An antibody Fv against malonate decarboxylase acyl carrier protein

An arginine on a target loop, met by both antibody chains, marked this site on the malonate decarboxylase acyl carrier protein of Bradyrhizobium diazoefficiens. All structures, and all verdicts on whether binding rose, fell or held, were computed rather than measured.

Target: MEDLSFRHPVRARADGARRSAIVGIVASGNLEVLVERVLPDAECAIDIKTAAVGFGEVWRAVIGDFVERYSPGGLKFSINDGGARPDTVSLRLAQAVRSIAENGQ

Starting Fv: VH: QVQLVQSGAEVKKPGASVKVSCKASGYTSTNYIIHWVRQAPGQGLEWMGYIFFDSGGANYHQNFKDRVTMTRDTSISTAYMELSRLRSDDTAVYYCAREDLYYYTKRAMYPWGQGTTVTVSS VL: DIVMSQSPSSLSASVGDRVTITCKSSQSLYLLTRDINLLAWYQQKPGKSPKLLIYWADKLESGVPDRFSGSGSGTDFTLTISSLQPEDFATYYCQQSLLLDTFGQGTKLEIK

Here is the predicted structure of the unmutated complex.
Amino acid sequence: MEDLSFRHPVRARADGARRSAIVGIVASGNLEVLVERVLPDAECAIDIKTAAVGFGEVWRAVIGDFVERYSPGGLKFSINDGGARPDTVSLRLAQAVRSIAENGQ
Amino acid sequence: QVQLVQSGAEVKKPGASVKVSCKASGYTSTNYIIHWVRQAPGQGLEWMGYIFFDSGGANYHQNFKDRVTMTRDTSISTAYMELSRLRSDDTAVYYCAREDLYYYTKRAMYPWGQGTTVTVSS
Amino acid sequence: DIVMSQSPSSLSASVGDRVTITCKSSQSLYLLTRDINLLAWYQQKPGKSPKLLIYWADKLESGVPDRFSGSGSGTDFTLTISSLQPEDFATYYCQQSLLLDTFGQGTKLEIK
């Protein structure tokens, strides 16, 4: 297991009024993402526990691209990774942003 | 110390509306949620909904979503809960309660306001 | 909604007794990524607002006496008072915060 953490400034608050969402599962080649609306609007954070040791620079690149594309202001992502490929990581993060951006009832 | 002070007791007739206020004092941060929770006489706590104080985004329990509106005024640190089309079974004490938002949030309510008694009778 | 069921609905006990109150949720409240349970316990005395005792199922809120403790994980949770004091006469509520928020129906603790 390896622990990684990323913090990024962002442009604006992510849409929606949901407090949190969970997508994915912890399994081989997959990941679970918990997203929580807990941070100030101009920042985001991504904390990762991964089964795949030594891929920190790959994670940095994937997370950097994700943050640039989605600008997830106010959001904290907590990831448990079972060794997912970069494209699966990007998919789950996008799903997490879409899920928390849904309007509340 | 951080405190939530609510508006005074209300007596209403069926069909009317009530708007309860909840003023926060002693705060330097606006990064929090205000919950609204009611308690009918002799009954337990019933969660009604919450509002993000900074953005004004709100989520309501399905039982109230057609009748409740939660708002806030950031200039006076005050949250509001308005319940319309009142019925006699809306007679209850209405509480506001704060949930602080930060990196390792507790996801729990502290502090609570003193409560506002709303009586609905004909 | 996640349904929260407390047991017992009421109980009587003497000063100095060990008291346990249980809370069961219809869904697991465990967050793997945070290694916490989204379960809180509140104390409400007659005519007063609720007071937070325990968060994350087992963490004691600041200023709460250490005779109070919380335990459990997933769907089954327990609040324990190790040595009951006269001021502990109150109603106790559990609350989940995983899917919006839901309270248990309450447990009324009466002193014999």
């Amino acid at each position: 297991m390896e622990d990684l953490s990323f913090r990024h400034p962002v442009r604006a608050r992510a849409d929606g009024a949901r407090r949190s969402a969970i997508v994915g599962i912890v399994a081989s080649g997959n990941l679970e993402v918990l997203v929580e609306r807990v941070l100030p609007d101009a920042e985001c954070a991504i904390d990762i526990k991964t089964a795949a040791v030594g891929f920190g620079e790959v994670w940095r690149a994937v997370i950097g691209d994700f943050v640039e594309r989605y600008s997830p202001g106010g959001l904290k992502f907590s990831i448990n990774d079972g060794g997912a490929r970069p494209d699966t990581v990007s998919l789950r993060l996008a799903q997490a942003v879409r899920s928390i951006a849904e309007n509340g009832q | 110390q951080v405190q939530l002070v609510q508006s005074g007791a209300e007596v209403k007739k069926p069909g009317a509306s009530v708007k309860v206020s909840c003023k926060a004092s002693g705060y330097t941060s606006t990064n929090y949620i205000i919950h609204w929770v009611r308690q009918a006489p002799g009954q337990g706590l019933e969660w009604m909904g919450y509002i993000f104080f900074d953005s004004g985004g709100a989520n309501y329990h399905q039982n109230f979503k057609d009748r409740v509106t939660m708002t806030r005024d950031t200039s006076i640190s005050t949250a509001y809960m308005e319940l319309s089309r009142l019925r006699s079974d809306d007679t209850a004490v209405y509480y506001c309660a704060r949930e602080d938002l930060y990196y390792y949030t507790k996801r729990a309510m502290y502090p609570w306001g003193q409560g506002t008694t709303v009586t609905v009778s004909s | 909604d996640i349904v929260m069921s407390q047991s017992p609905s009421s109980l009587s006990a003497s000063v100095g007794d060990r008291v346990t109150i249980t809370c069961k949720s219809s869904q697991s409240l465990y967050l793997l990524t945070r290694d916490i349970n989204l379960l809180a316990w509140y104390q409400q005395k007659p005519g007063k607002s609720p007071k937070l005792l325990i968060y994350w199922a087992d963490k004691l809120e600041s200023g709460v006496p250490d005779r109070f403790s919380g335990s459990g994980s997933g769907t089954d949770f327990t609040l324990t008072i190790s040595s009951l004091q006269p001021e502990d006469f109150a109603t106790y509520y559990c609350q989940q915060s995983l899917l919006l928020d839901t309270f248990g129906q309450g447990t009324k603790l009466e002193i014999k």

Binder residues carry H: (heavy chain) or L: (light chain), and target residues have no prefix. Numbering is sequential along each chain, not by an antibody scheme. Each mutant was compared with the parent sequence, the best design up to that point.

1. H:Ala58, which only grazed Ala17 from CDR-H2, was changed to Leu. The mutant scored below the parent sequence. The leucine backbone hydrogen-bonded to Gln105, but distant contacts, including H:Tyr103 with Arg7, were lost. No clear local cause emerged.

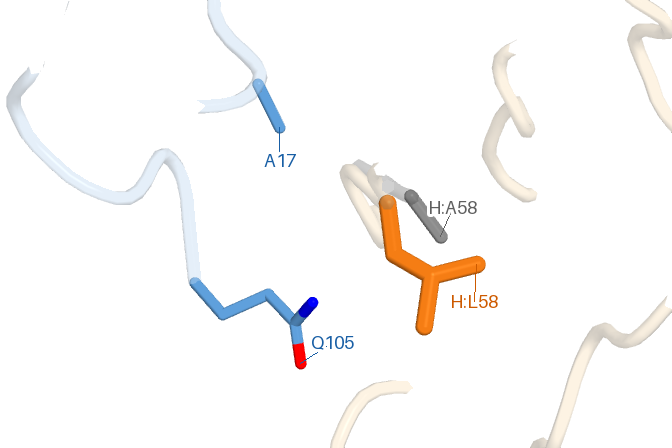
H:Ala58 to Leu, with the old side chain gray, the new one orange, and the target's Ala17 and Gln105 blue. In every panel, a dashed line is a polar contact in that particular model; some don't hold up in repeat predictions, and the text doesn't count them.

2. This mutant combined H:Phe52 to Gln, H:Gly57 to Trp, H:Tyr103 to Glu and L:Ser97 to Asp. The phenylalanine had covered Ala17, Arg18, Arg19 and Arg37, and the glycine had brushed Ala17. The tyrosine had hydrogen-bonded to Arg7, Asp47 and Lys76, and the serine backbone to Arg19. Predicted binding was far worse. The binder could not be placed reliably, perhaps because two broad aromatic contacts vanished together.

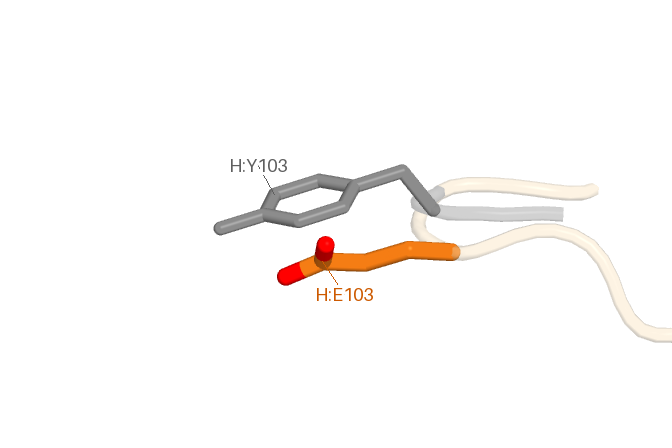
H:Tyr103 to Glu, with the old binder overlaid on the new pose and no target residue near enough to draw.

3. The replacements were H:Tyr102 to Leu, L:Thr33 to Ser, L:Arg34 to Lys and L:Asp58 to Asn. The tyrosine had skimmed Val38, the threonine had touched Leu34, Ser78 and Asn80, and the arginine had paired with Glu36; the aspartate had no lasting partner. The mutant scored far below the parent sequence. Without a trustworthy model of the complex, the cause remained unclear.

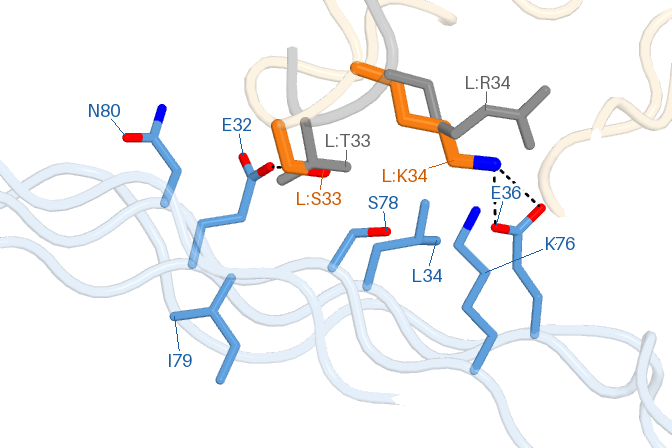
L:Thr33 to Ser and L:Arg34 to Lys, with Leu34, Glu36, Ser78 and Asn80.

4. H:Asn31 in CDR-H1, hydrogen-bonded to the Val38 backbone, was changed to Arg. This was expected to reduce affinity. Arginine kept the bond and reached Leu39 and Pro40, but H:Phe52 and H:Tyr103 lost some packing, which may have outweighed the gain.

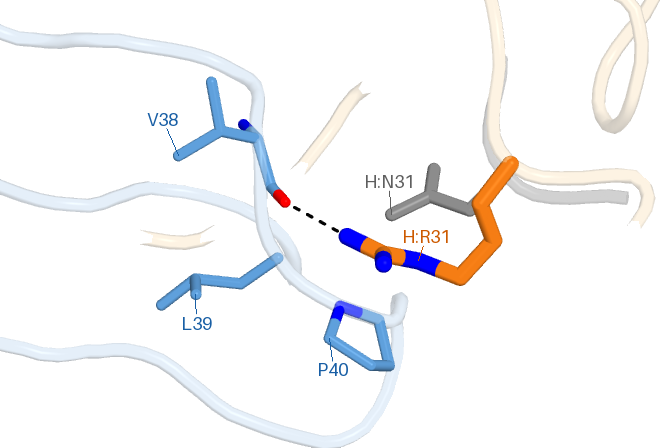
H:Asn31 to Arg, with Val38, Leu39 and Pro40.

5. H:Arg107 to Leu altered a CDR-H3 residue that had hydrogen-bonded to Ser20 and lain against the likewise positive Arg19. The mutant was predicted to bind far worse, and its placement was uncertain. Removing charge repulsion was apparently not enough; the position may need a hydrogen-bonding side chain.

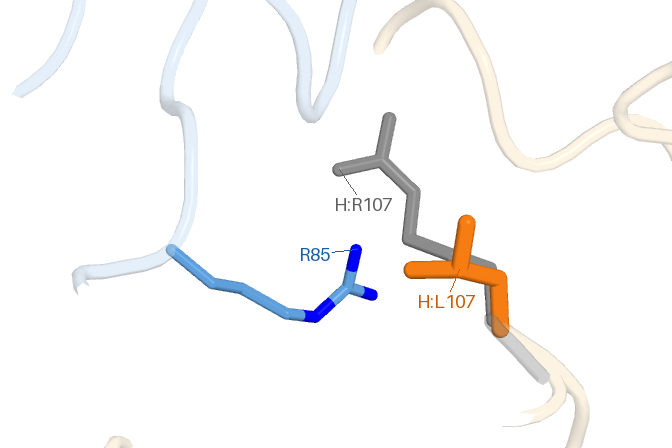
H:Arg107 to Leu, with Arg85 drawn and the old binder overlaid on the new pose.

6. H:Glu99, salt-bridged to Arg19 from CDR-H3, was changed to Tyr. Predicted affinity fell sharply. Tyrosine lay against Arg19 and hydrogen-bonded to it, but a neutral ring probably could not substitute for a carboxylate. Hydrogen bonds to Val38 and Arg13 also disappeared elsewhere.

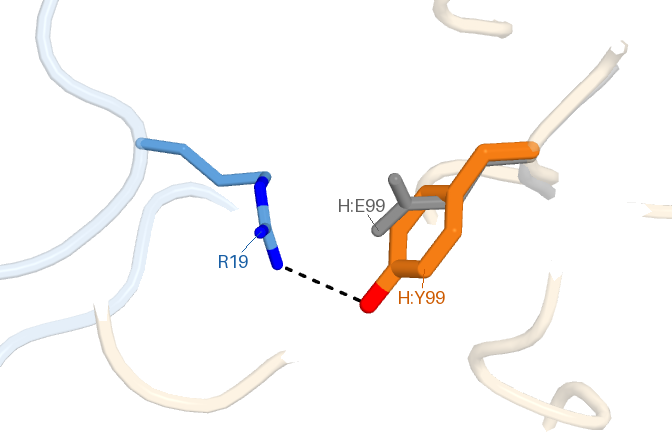
H:Glu99 to Tyr, with Arg19.

7. H:Arg107 to His was paired with L:Arg34 to Lys. The former arginine had contacted Arg19 and Ser20, and the latter Glu36. The pair scored below the parent sequence. Histidine hydrogen-bonded to Glu36, while lysine kept the salt bridge there and touched Leu34. H:Tyr103, however, lost packing against Arg7, Leu39 and Ala45, a possible source of the penalty.

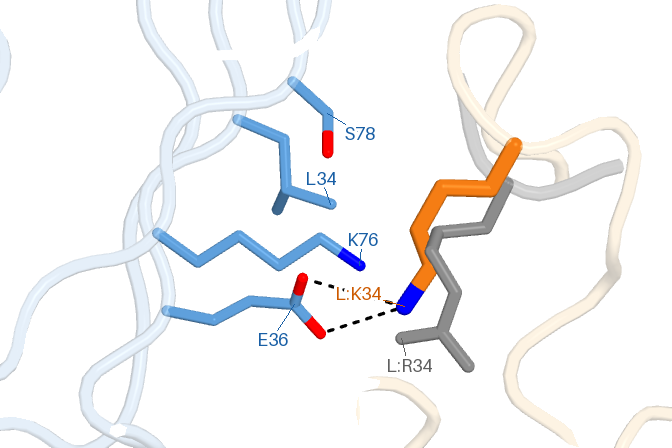
L:Arg34 to Lys, with Leu34, Glu36, Lys76 and Ser78.

8. H:Tyr104 to Arg and H:Thr105 to Ile changed CDR-H3 neighbors that had, respectively, grazed Lys76 and rested on Val38. Together they were expected to reduce affinity. Isoleucine stayed on Val38, but arginine found no stable partner. Lost contacts at H:Asn31 and H:Phe52 may have contributed.

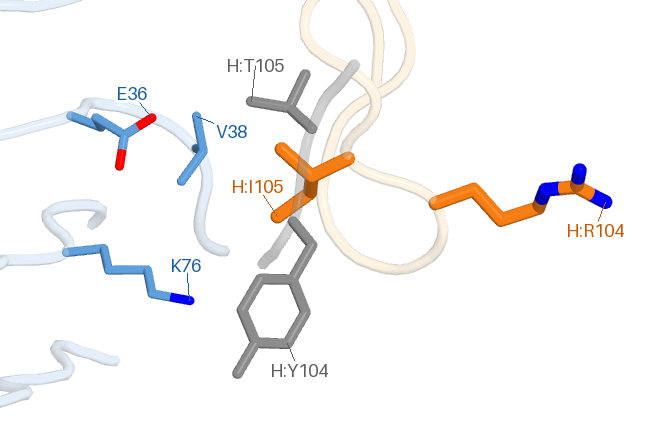
H:Tyr104 to Arg and H:Thr105 to Ile, with Glu36, Val38 and Lys76.

9. H:Tyr102 to Gly accompanied H:Arg107 to His. The tyrosine had scarcely reached Val38, and the arginine had adjoined Arg19 and Ser20. This mutant was predicted to bind better and became the parent sequence. Glycine formed a backbone-to-backbone hydrogen bond with Val38, and histidine bonded to Glu36. Added flexibility and less repulsion near Arg19 plausibly helped, although the same histidine had not sufficed in mutant 7, and neither replacement was tested alone.

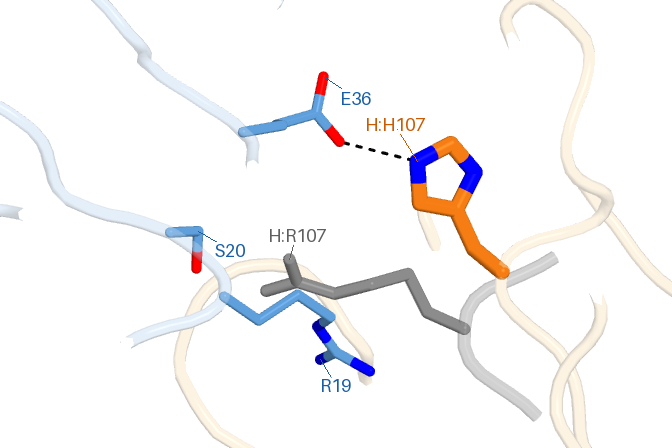
H:Arg107 to His, with Arg19, Ser20 and Glu36.

10. Next came H:Ile33 to Leu, H:Gly57 to Glu, H:Gly102 to Leu and L:Asp35 to Gly. The heavy-chain residues had, in order, touched Arg19, brushed Ala17 and bonded to Val38; the aspartate had no regular contact. The mutant scored far below the parent sequence. H:Leu33 still met Arg19 and H:Glu57 lay against Arg13 and Ala17, but H:Leu102 lost the backbone bond, one plausible cause among several.

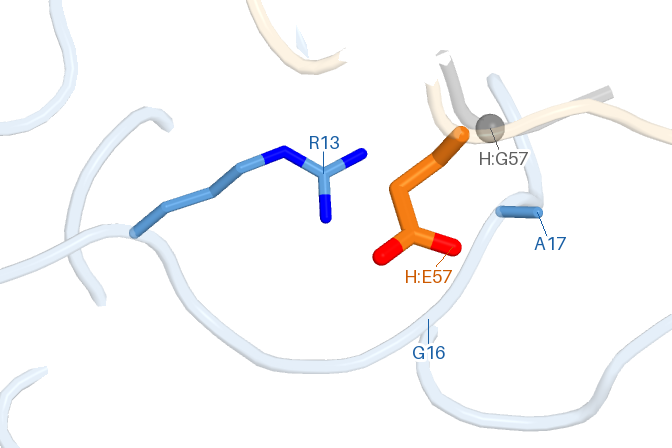
H:Gly57 to Glu, with Arg13, Gly16 and Ala17.

11. L:Asp101, salt-bridged to Arg19 from CDR-L3, was changed to Glu. Binding was predicted to be worse. Despite its identical charge, glutamate held no persistent target contact, suggesting that the extra methylene misplaced the carboxylate.

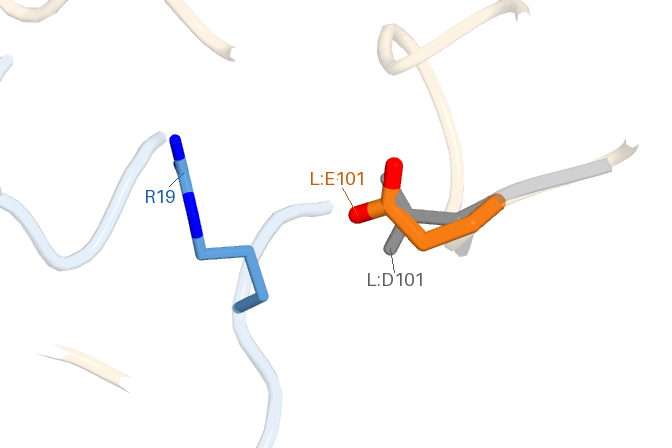
L:Asp101 to Glu, with Arg19.

12. H:Phe52 to Tyr added a hydroxyl to the ring lying against Ala17, Arg18, Arg19 and Arg37. The mutant scored slightly above the parent sequence and was carried forward. The ring still met Arg19 and Arg37, and a new hydrogen bond to the Arg37 backbone probably supplied the small gain.

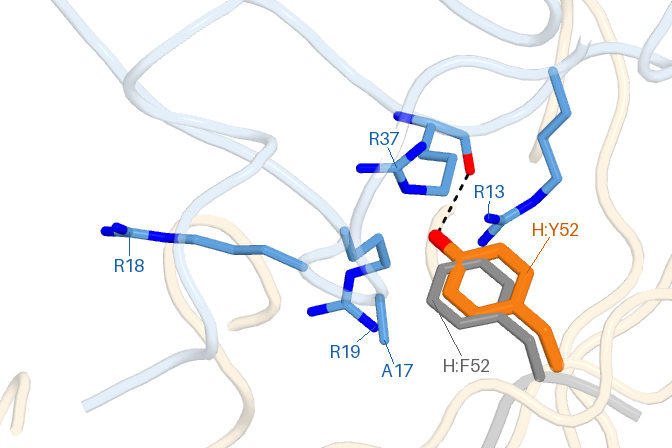
H:Phe52 to Tyr, with Ala17, Arg18, Arg19 and Arg37.

13. This mutant joined H:Thr105 to Pro with three CDR-L1 replacements: L:Leu31 to Val, L:Thr33 to Ala and L:Arg34 to Lys. H:Thr105 had touched Val38, L:Leu31 had met Leu34, L:Thr33 had contacted Ser78 and Ile79, and L:Arg34 had sat near Lys76. The set was expected to enhance affinity slightly and was kept. Their packing persisted, alanine traded a Ser78 hydrogen bond for a backbone bond to Glu32, and lysine salt-bridged to Glu36. These contacts may have helped, but lysine also appeared in mutants 3 and 7, and no single replacement could be credited.

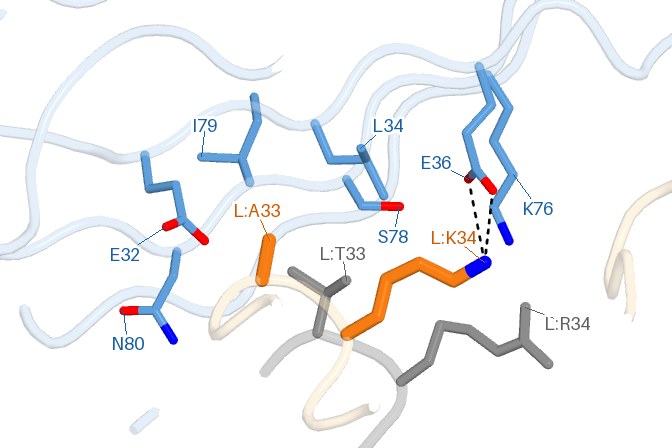
L:Thr33 to Ala and L:Arg34 to Lys, with Glu32, Glu36, Lys76 and Ser78.

14. H:Asn31, still bonded to the Val38 backbone, was changed to Ile. Predicted to bind slightly better, this mutant became the parent sequence. Isoleucine gave up the bond and settled against Val38, Leu39 and Pro40, a nonpolar stretch that probably suited its hydrocarbon side chain.

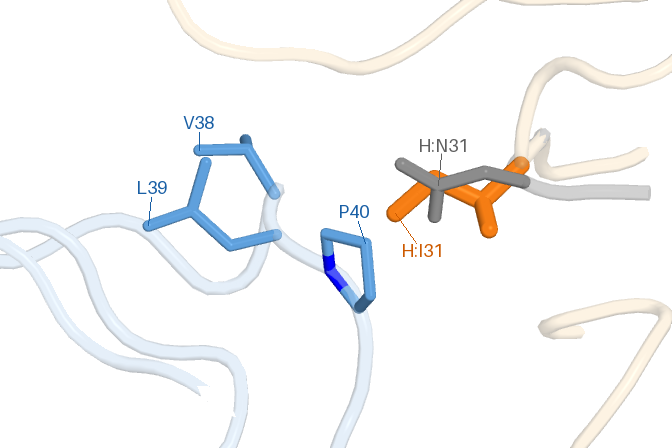
H:Asn31 to Ile, with Val38, Leu39 and Pro40.

15. H:Ile31, resting on that stretch, was changed to His. Predicted binding was essentially unchanged, and isoleucine was retained. Histidine restored the Val38 backbone bond and touched Leu39, so polar bonding apparently offset reduced packing.

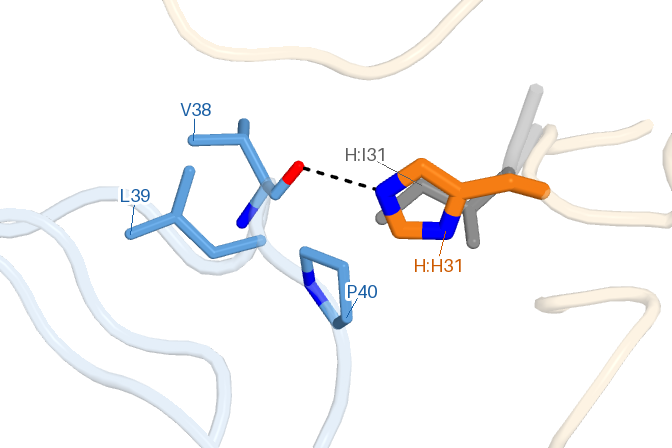
H:Ile31 to His, with Val38, Leu39 and Pro40.

The best design overall was mutant 14, which inherited the replacements of mutants 9, 12 and 13. It had a confidently modelled interface and was predicted to bind far better than the start.

Final Fv: VH: QVQLVQSGAEVKKPGASVKVSCKASGYTSTIYIIHWVRQAPGQGLEWMGYIYFDSGGANYHQNFKDRVTMTRDTSISTAYMELSRLRSDDTAVYYCAREDLGYYPKHAMYPWGQGTTVTVSS VL: DIVMSQSPSSLSASVGDRVTITCKSSQSLYVLAKDINLLAWYQQKPGKSPKLLIYWADKLESGVPDRFSGSGSGTDFTLTISSLQPEDFATYYCQQSLLLDTFGQGTKLEIK

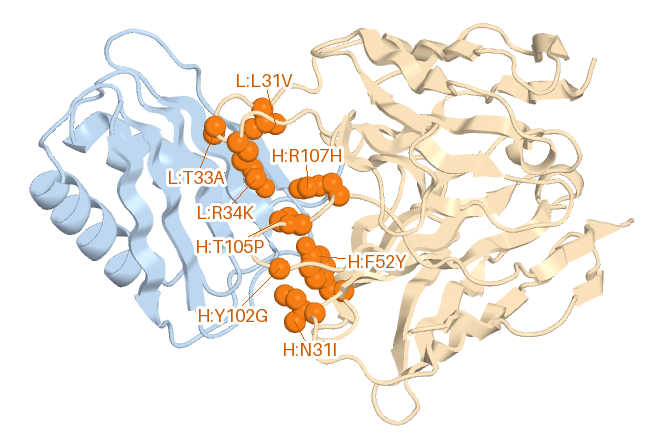
The final complex, with the target pale blue, the binder pale orange, and side chains differing from the start as orange spheres.

The predictions favored a binder that held Arg19 with two acids, H:Glu99 and the short L:Asp101, supported by H:Tyr50 and the CDR-L3 backbone. Aromatic rings carried much of the remaining interface: H:Tyr52 at Arg37, and H:Tyr103 across Arg7, Ala45, Asp47 and Lys76. Beside Val38 and Leu39, isoleucine or histidine served at H:31. As parts of combinations, the predictions also favored glycine at H:102 against the Val38 backbone, polar H:His107 and L:Lys34 at Glu36, and compact residues at H:105, L:31 and L:33. They disfavored removing or lengthening an acid at Arg19, leucine at H:107 or H:58, arginine at H:31, and combinations that stripped the aromatic contacts or put leucine at H:102.